A nanobody meets a bacterial endonuclease domain

A tyrosine on a strand of the target, a bacterial putative restriction endonuclease domain-containing protein, marks this binding site. Around it lie further strand residues, a proline-rich loop near the N-terminus and a helix. The binder is a nanobody of 119 residues. Every structure and change in binding described here is a model's prediction, and none has been observed experimentally.

Target sequence: MGSPDPKPTPGPFRADQLQDGDRYELSNGHPIYCPPADPEDASRTLTGAAVIASDPEVAWAGIDAGFALTPRTLRAPDVAVAAPTDARGWREGAPSLAVEYAGVGRDEADLRVKIGELLAGGTSYAWVARLTGPRRVEVHRPGQPVQVYGSGDDLSTPGILRNPIPVDALFDRAAADRTVMRNLLQRAGYDGLDAVRAEGRSEARREGLRKGIAESILALLADRQLEVPAAARERIAACRDLAQLKTWLLAAARITDPARLFD

Starting nanobody: QVKLQESGGGLVQPGGSLRLSCASSVPILSFVAVGWYRQAPGKQRELVAGINFLLLTNYADSVKGRFTISRDDAKNTVFLQMNSLTTEDTAVYYCNARRTTPGGEYDYWGQGTQVTVSS

A model of the two together, with the target as the first chain:
Amino acid sequence: MGSPDPKPTPGPFRADQLQDGDRYELSNGHPIYCPPADPEDASRTLTGAAVIASDPEVAWAGIDAGFALTPRTLRAPDVAVAAPTDARGWREGAPSLAVEYAGVGRDEADLRVKIGELLAGGTSYAWVARLTGPRRVEVHRPGQPVQVYGSGDDLSTPGILRNPIPVDALFDRAAADRTVMRNLLQRAGYDGLDAVRAEGRSEARREGLRKGIAESILALLADRQLEVPAAARERIAACRDLAQLKTWLLAAARITDPARLFD
Amino acid sequence: QVKLQESGGGLVQPGGSLRLSCASSVPILSFVAVGWYRQAPGKQRELVAGINFLLLTNYADSVKGRFTISRDDAKNTVFLQMNSLTTEDTAVYYCNARRTTPGGEYDYWGQGTQVTVSS
């Protein structure tokens, strides 16, 4: 068969010709179809996105956000970290961190081009999380050979994430949940769960002691058949100074006139 | 594998109408462009109508105003509505789909369906 003249006008295309929902990326003006992800790949992407987004130094992260690396190159990493924005439309420039989950049937030639485009556009770290074969993350950086990390290793991105990410946390929900919990506690000002528990125990102990001493003052005065005015009850109940309450407790054992309790 | 299957051809009288269908085994959205070509006996195959992923259309001059290309992404089907047919429209009609990668362009072809316009 002959080689017919292709119609309609096929390109090259520009990023500003595409809109949300077009399911295409562009590589140097060439459209690349991006079907919906396999459900397992999508679930793994969500796992990794939660870990990355929770990091205390991450102000903005997105899933499948379009980055116009040039007027003719539009790429959407599975997970991206970039500067905060409230602007609509494609992000101009490149994310600082880009993560690609690569599973069954991934076009490896396009993946290589996509990683190269991201790095050339200014991405500092591009990760490829491999969903087939041995569990691993391939780390791409400008001008450096690919580094490969497996189970038991940590991933670090100085200047982007505060915390190293265990490789398993990008794949395994349980490891991810532990990492997310640490990250969220750090956002709340705690080193970890033990610090939260210790604070709660200290607060509960002080309140228990306060209430116990206040009740003891009133019980002692009642046993001694000394009537306590409502104002004195309120003052004792409102006191949060344990040393003051202890002083009043001792006084309650010795006074004969309840009006002198506070002397 | 990508498979394209045409249907809707047949015999029709001049002035009549036919609607050709091309069913794709994969989503039509996965192609940068789809279209219809035809080849009459003793002639080279020519583009009849095309539609790209941005829904821009193109028609051969000989069919403008008479033929309409459309696509139904939910049914993975491309259509060619052919009206006001003349004997010059007699040909085998082929469905074509084009896919683009950074490494090149790929064409997929159907087997063709015969359209005969005769009184």

Residues are numbered sequentially along each chain, without an antibody numbering scheme. At the outset, the backbone of binder CDR1 hydrogen-bonds to that tyrosine, Y24. F53 in CDR2 lies against target F13, L18, Y24 and P31, while P102 in CDR3 meets target I32 and V113. Each step mutates the binder and is compared with the parent sequence, meaning the best design so far.

What does N58W do in CDR2? It is favored by the calculation and is carried forward. The asparagine only grazes target K7 and P8, whereas tryptophan rests against P8. A broad aromatic face suits a proline ring, which probably explains the gain.

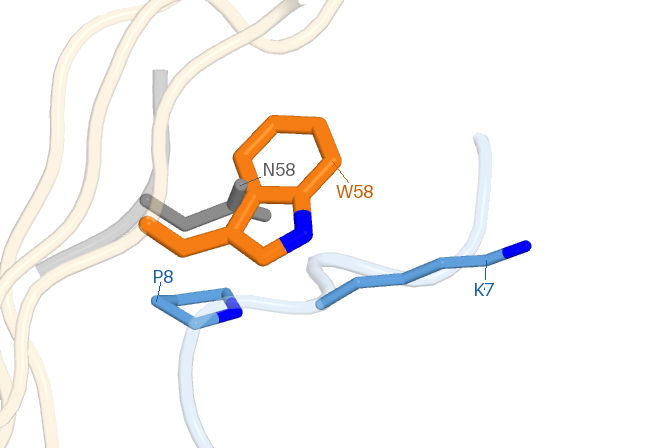
N58W beside target K7 and P8, with the old side chain gray, the new one orange and target residues blue. Each close-up shows one of several predicted models, with close polar atoms joined by dashes; a bond that most other predictions lack is treated as absent in the text.

How does V32S fare in CDR1? The calculation disfavors it, so valine stays. Serine still touches target P31, but the binder shifts. Binder N52 gains contact with target F13, while S30 leaves target Y33, P102 leaves target I32, and F31 loses its backbone hydrogen bond to target Y24. The branched, nonpolar valine may help seat the loop.

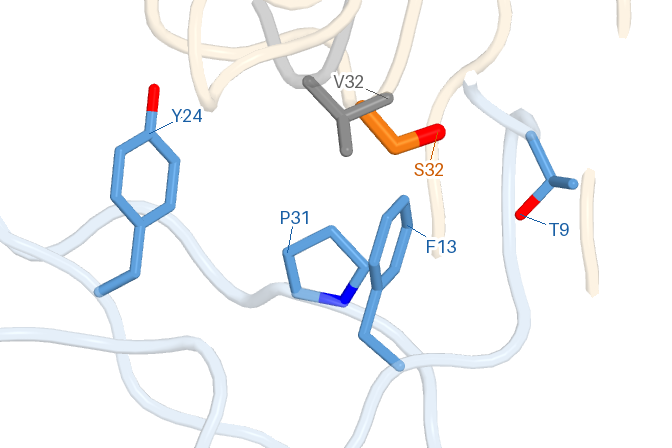
V32S with target T9, F13, Y24 and P31.

What about L54Q+T100S+G103R? This combination is favored and becomes the parent sequence. In CDR2, glutamine gives up leucine's contact with target F13 and hydrogen-bonds to target D22 and the backbone of Q17. In CDR3, serine keeps threonine's hydrogen bond to the target P31 backbone and also nestles against that residue, while arginine forms a salt bridge with target D107 where glycine had no steady partner. Elsewhere, binder V32 gains a backbone hydrogen bond to Y24, F53 reaches D22, and L56 reaches target P10. The polar pairings look well matched, but no single mutation can take the credit.

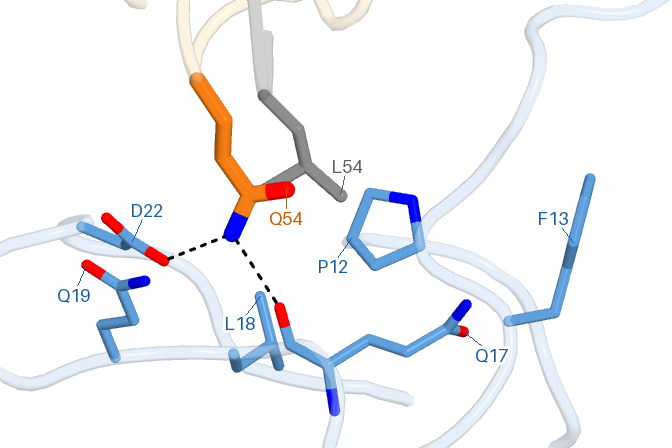
L54Q with target P12, F13, Q17, L18, Q19 and D22.

Can F53H stand in for the CDR2 phenylalanine? It is strongly disfavored by the calculation. In the parent sequence, F53 sits among target P12, L18, D22 and Y24; with histidine, the model cannot place the binder reliably. A smaller, more polar ring may suit this largely nonpolar patch poorly.

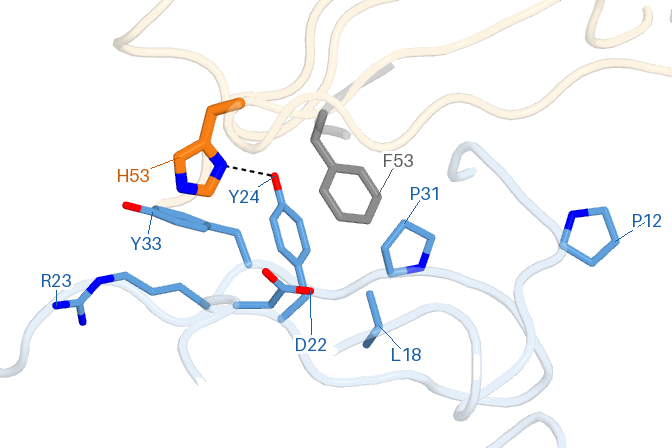
F53H with target P12, L18, D22, R23, Y24, P31 and Y33.

What follows from L29G+S100T+R103G? The set is disfavored and dropped. Glycine at 29 in CDR1 keeps the backbone hydrogen bond to target Y24 but loses leucine's contact with Y33. Threonine keeps the bond to target P31 without serine's snug fit, and glycine at 103 forfeits the salt bridge. Any of these losses could contribute.

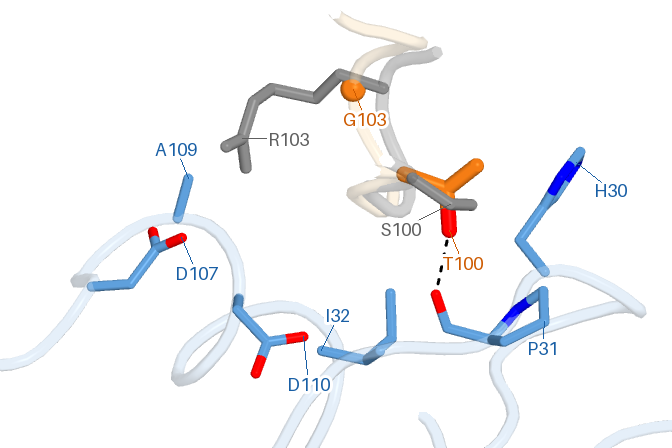
S100T and R103G with target H30, P31, I32, D107, A109 and D110.

Does the ring of F53P serve as well as an aromatic one? The calculation strongly disfavors it, and no dependable binding arrangement emerges. Proline probably cannot reach across the patch around target L18 and Y24, and it also constrains the loop's backbone.

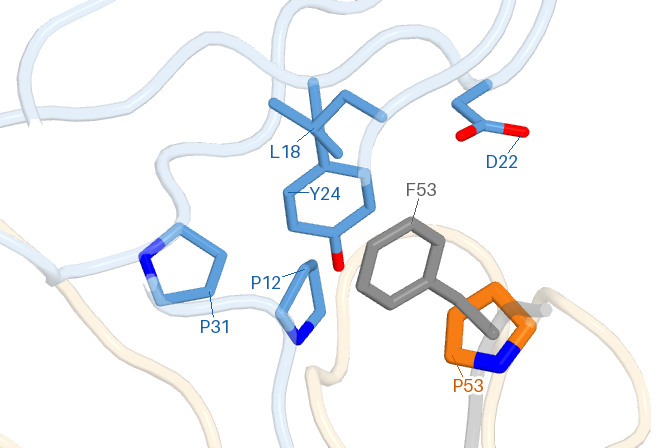
F53P, laid onto the earlier design's pose, with target P12, L18, D22, Y24 and P31.

How is F53Y+S100K+D107L received? It is strongly disfavored, and the binder's placement becomes uncertain. The mutations add a hydroxyl to F53, put a long, charged chain where serine fits against target P31, and replace the binder's own D107, a CDR3 residue that only brushes target P6. Crowding at 53 or 100 is plausible, but the effects cannot be separated.

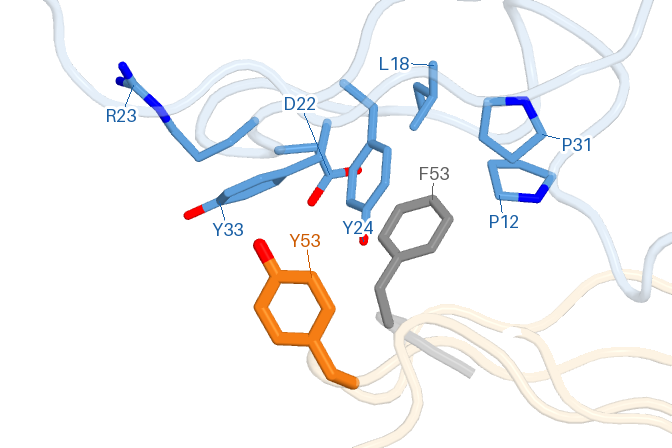
F53Y with target P12, L18, D22, R23, Y24, P31 and Y33.

And S30R+V32L+S100T? These too are strongly disfavored by the calculation, which finds no trustworthy complex. In the parent sequence, binder S30 lies against target Y33, and V32 and S100 both touch target P31. Each replacement is larger, so together they may overfill the space along the strands.

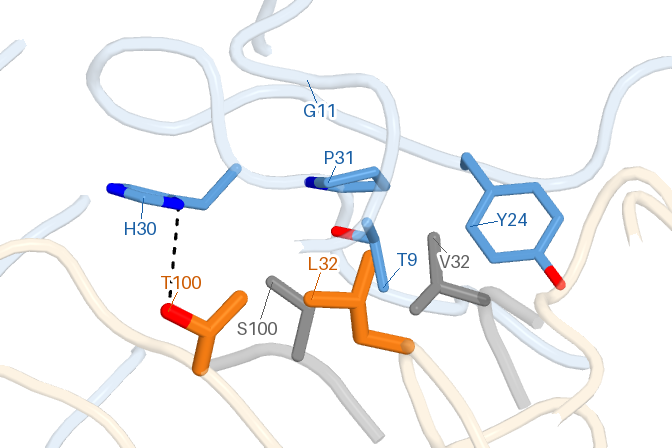
V32L and S100T with target T9, G11, Y24, H30 and P31.

What happens with R103Y in CDR3? The calculation favors it, and it joins the parent sequence. The salt bridge to target D107 disappears, and tyrosine settles against A109 and V113 on the target's helix. Covering these nonpolar side chains seems to be worth more than a charge pair, which must compete with water.

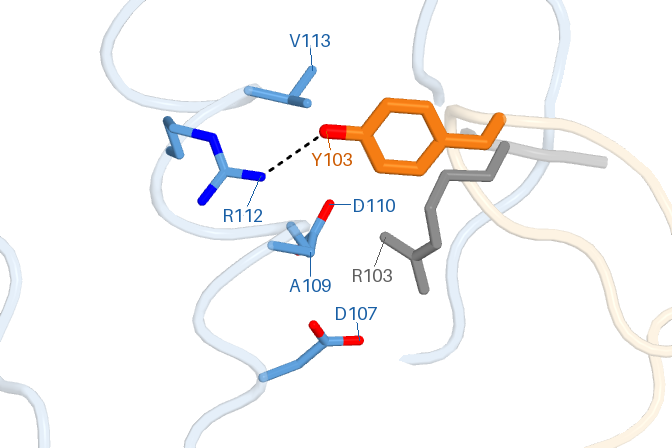
R103Y with target D107, A109, D110, R112 and V113.

Where does S30V+F53M+G104H lead? It is strongly disfavored, with no reliable position for the binder. Valine replaces a serine that touches target Y33 and bonds to Y24 through its backbone, flexible methionine replaces the flat ring at 53, and histidine replaces a CDR3 glycine that skims target H30. Losing the ring would fit the other results at 53, though this step does not isolate it.

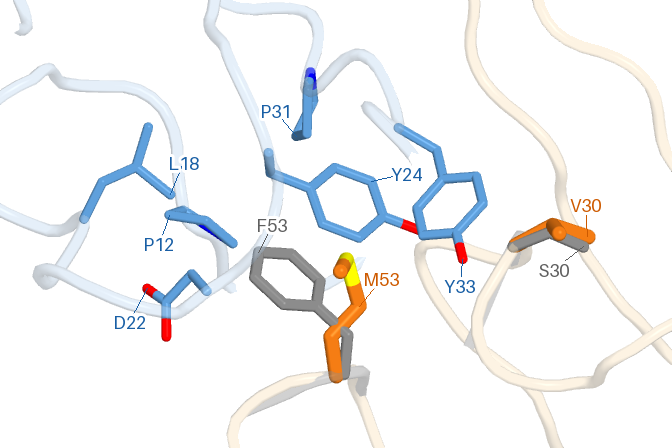
F53M and S30V, laid onto the earlier design's pose, with target P12, L18, D22, Y24, P31 and Y33.

What does Y103G reveal? This mutation is disfavored by the calculation, so tyrosine remains. Glycine cannot cover target A109 and V113. Binder P102 also loses contact with target D110, and Q54 fits less closely against target D22. Tested alone, the change supports the inference that the tyrosine side chain helps hold CDR3 on the helix.

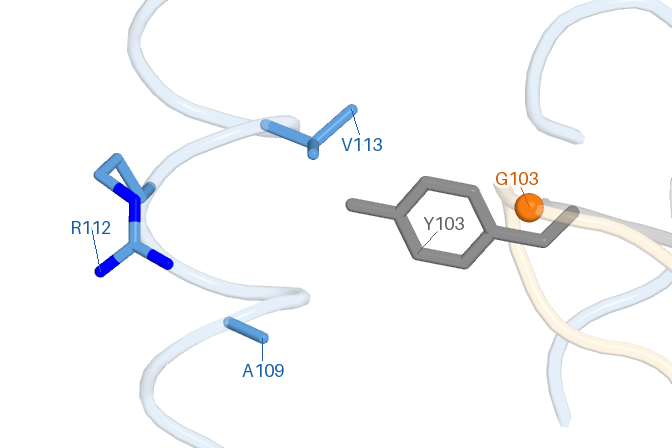
Y103G with target A109, R112 and V113.

How does the larger ring of F53W compare? It is disfavored, though the binder still finds a position. Tryptophan keeps target L18, D22 and Y24, trades P12 for F13 and P31, and neighboring Q54 loses its close fit against D22. The patch appears to accommodate a large aromatic group while suiting phenylalanine better; the contacts alone do not show why.

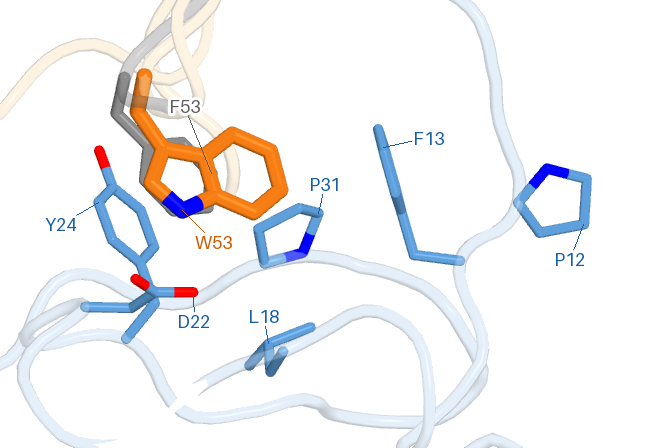
F53W with target P12, F13, L18, D22, Y24 and P31.

Does L29R make a difference in CDR1? The calculation is essentially indifferent, and leucine is retained. Arginine preserves the backbone hydrogen bond to target Y24 and the contact with Y33, probably through its long hydrocarbon stem. It adds a hydrogen bond to the backbone of target G21, while binder Q54 again sits less closely on D22. An extra hydrogen bond need not bring a net gain.

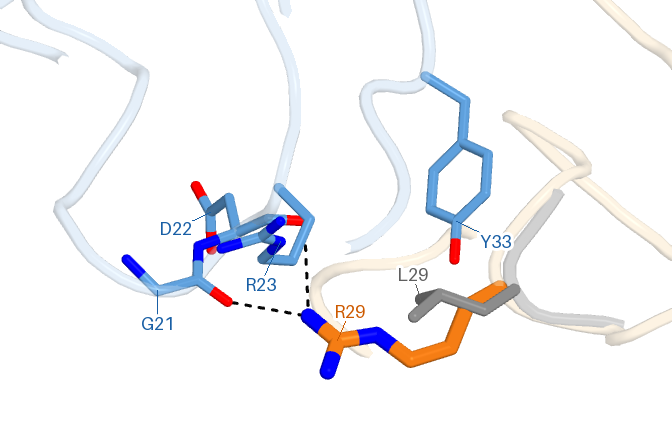
L29R with target G21, D22, R23 and Y33.

What comes of F31I+T101I+E105D? The calculation strongly disfavors the combination. In CDR3, aspartate gains a hydrogen bond to target H30, which glutamate only grazed, and S100 also meets H30; position 101 stays marginal to target H30 and I32. However, binder positions 31 and 32 lose their backbone hydrogen bonds to Y24, S100 loses its bond to P31, and P102 leaves target S27. The loosened grip on the strands probably outweighs the gains, whichever mutation causes it.

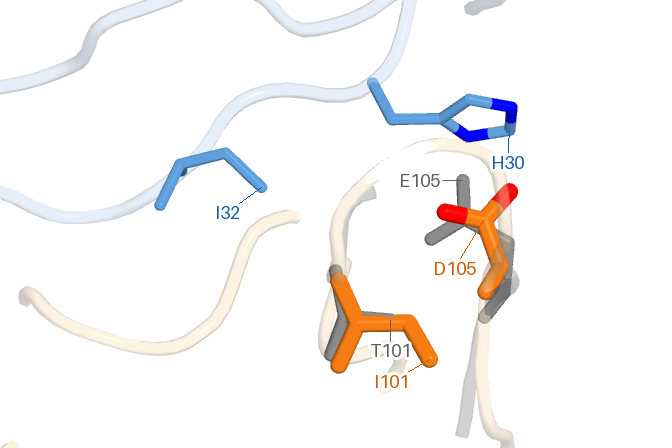
E105D and T101I with target H30 and I32.

How does P102F fare at the CDR3 tip? It is disfavored, and proline stays. Proline spans target S27 and I32 on the strands and D110 and V113 on the helix. Phenylalanine adds A109 but abandons the strand contacts, and binder Y103 loses V113. The compact proline seems to fit this junction while leaving room for its neighbor.

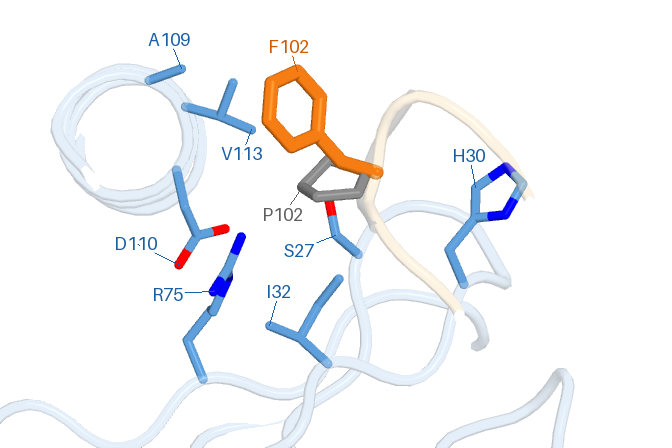
P102F with target S27, H30, I32, R75, A109, D110 and V113.

What is the effect of R98T+S100R+Y103F? It is strongly disfavored by the calculation, and the binding arrangement is left unresolved. In CDR3, threonine is probably too short to repeat R98's hydrogen bond to the target K7 backbone, arginine brings bulk to the serine's place beside target P31, and phenylalanine removes the hydroxyl at 103. Their individual shares are unknown.

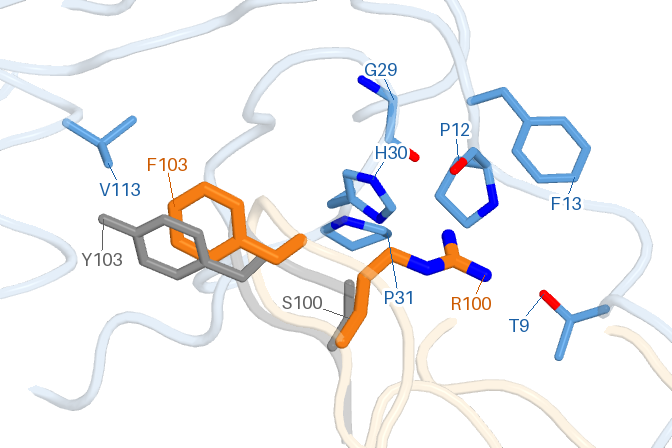
Y103F and S100R, laid onto the earlier design's pose, with target T9, P12, F13, G29, H30, P31 and V113.

The best design overall carries L54Q+N58W+T100S+G103Y relative to the start. The calculation favors it strongly over the starting nanobody, although the predicted interface is only moderately certain.

Final nanobody: QVKLQESGGGLVQPGGSLRLSCASSVPILSFVAVGWYRQAPGKQRELVAGINFQLLTWYADSVKGRFTISRDDAKNTVFLQMNSLTTEDTAVYYCNARRSTPYGEYDYWGQGTQVTVSS

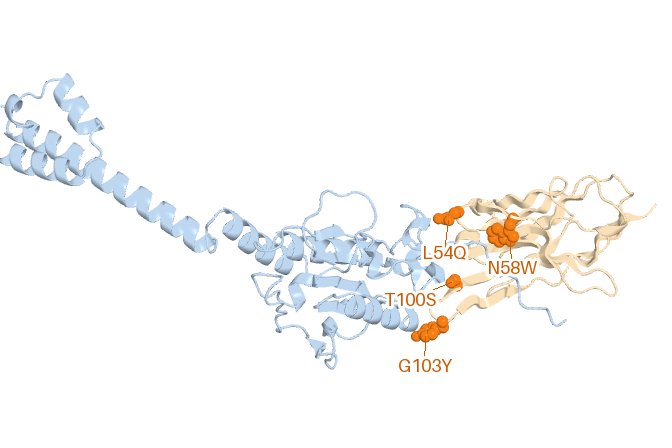
The final complex, with the target pale blue, the binder pale orange and the side chains that differ from the start as orange spheres.

For this target, the predictions favor a CDR1 whose backbone, from 29 to 32, hydrogen-bonds to Y24, with valine at 32 against target P31 and a long side chain at 29 against Y33. In CDR2 they favor phenylalanine at 53 beside target L18 and Y24, and tryptophan at 58, which in the final design lies along target T9 and P10. In CDR3 they favor proline at 102, between strands and helix, and tyrosine at 103 over target A109 and V113. Glutamine at 54, serine at 100 and arginine at 98 supply modelled hydrogen bonds, though none is tested alone. The predictions argue against replacing F53, putting serine at 32, enlarging P102 or stripping the side chain from 103, and, less certainly, against bulk at 100. Above all, they discourage new contacts that come at the expense of the hydrogen bonds to target Y24 and P31.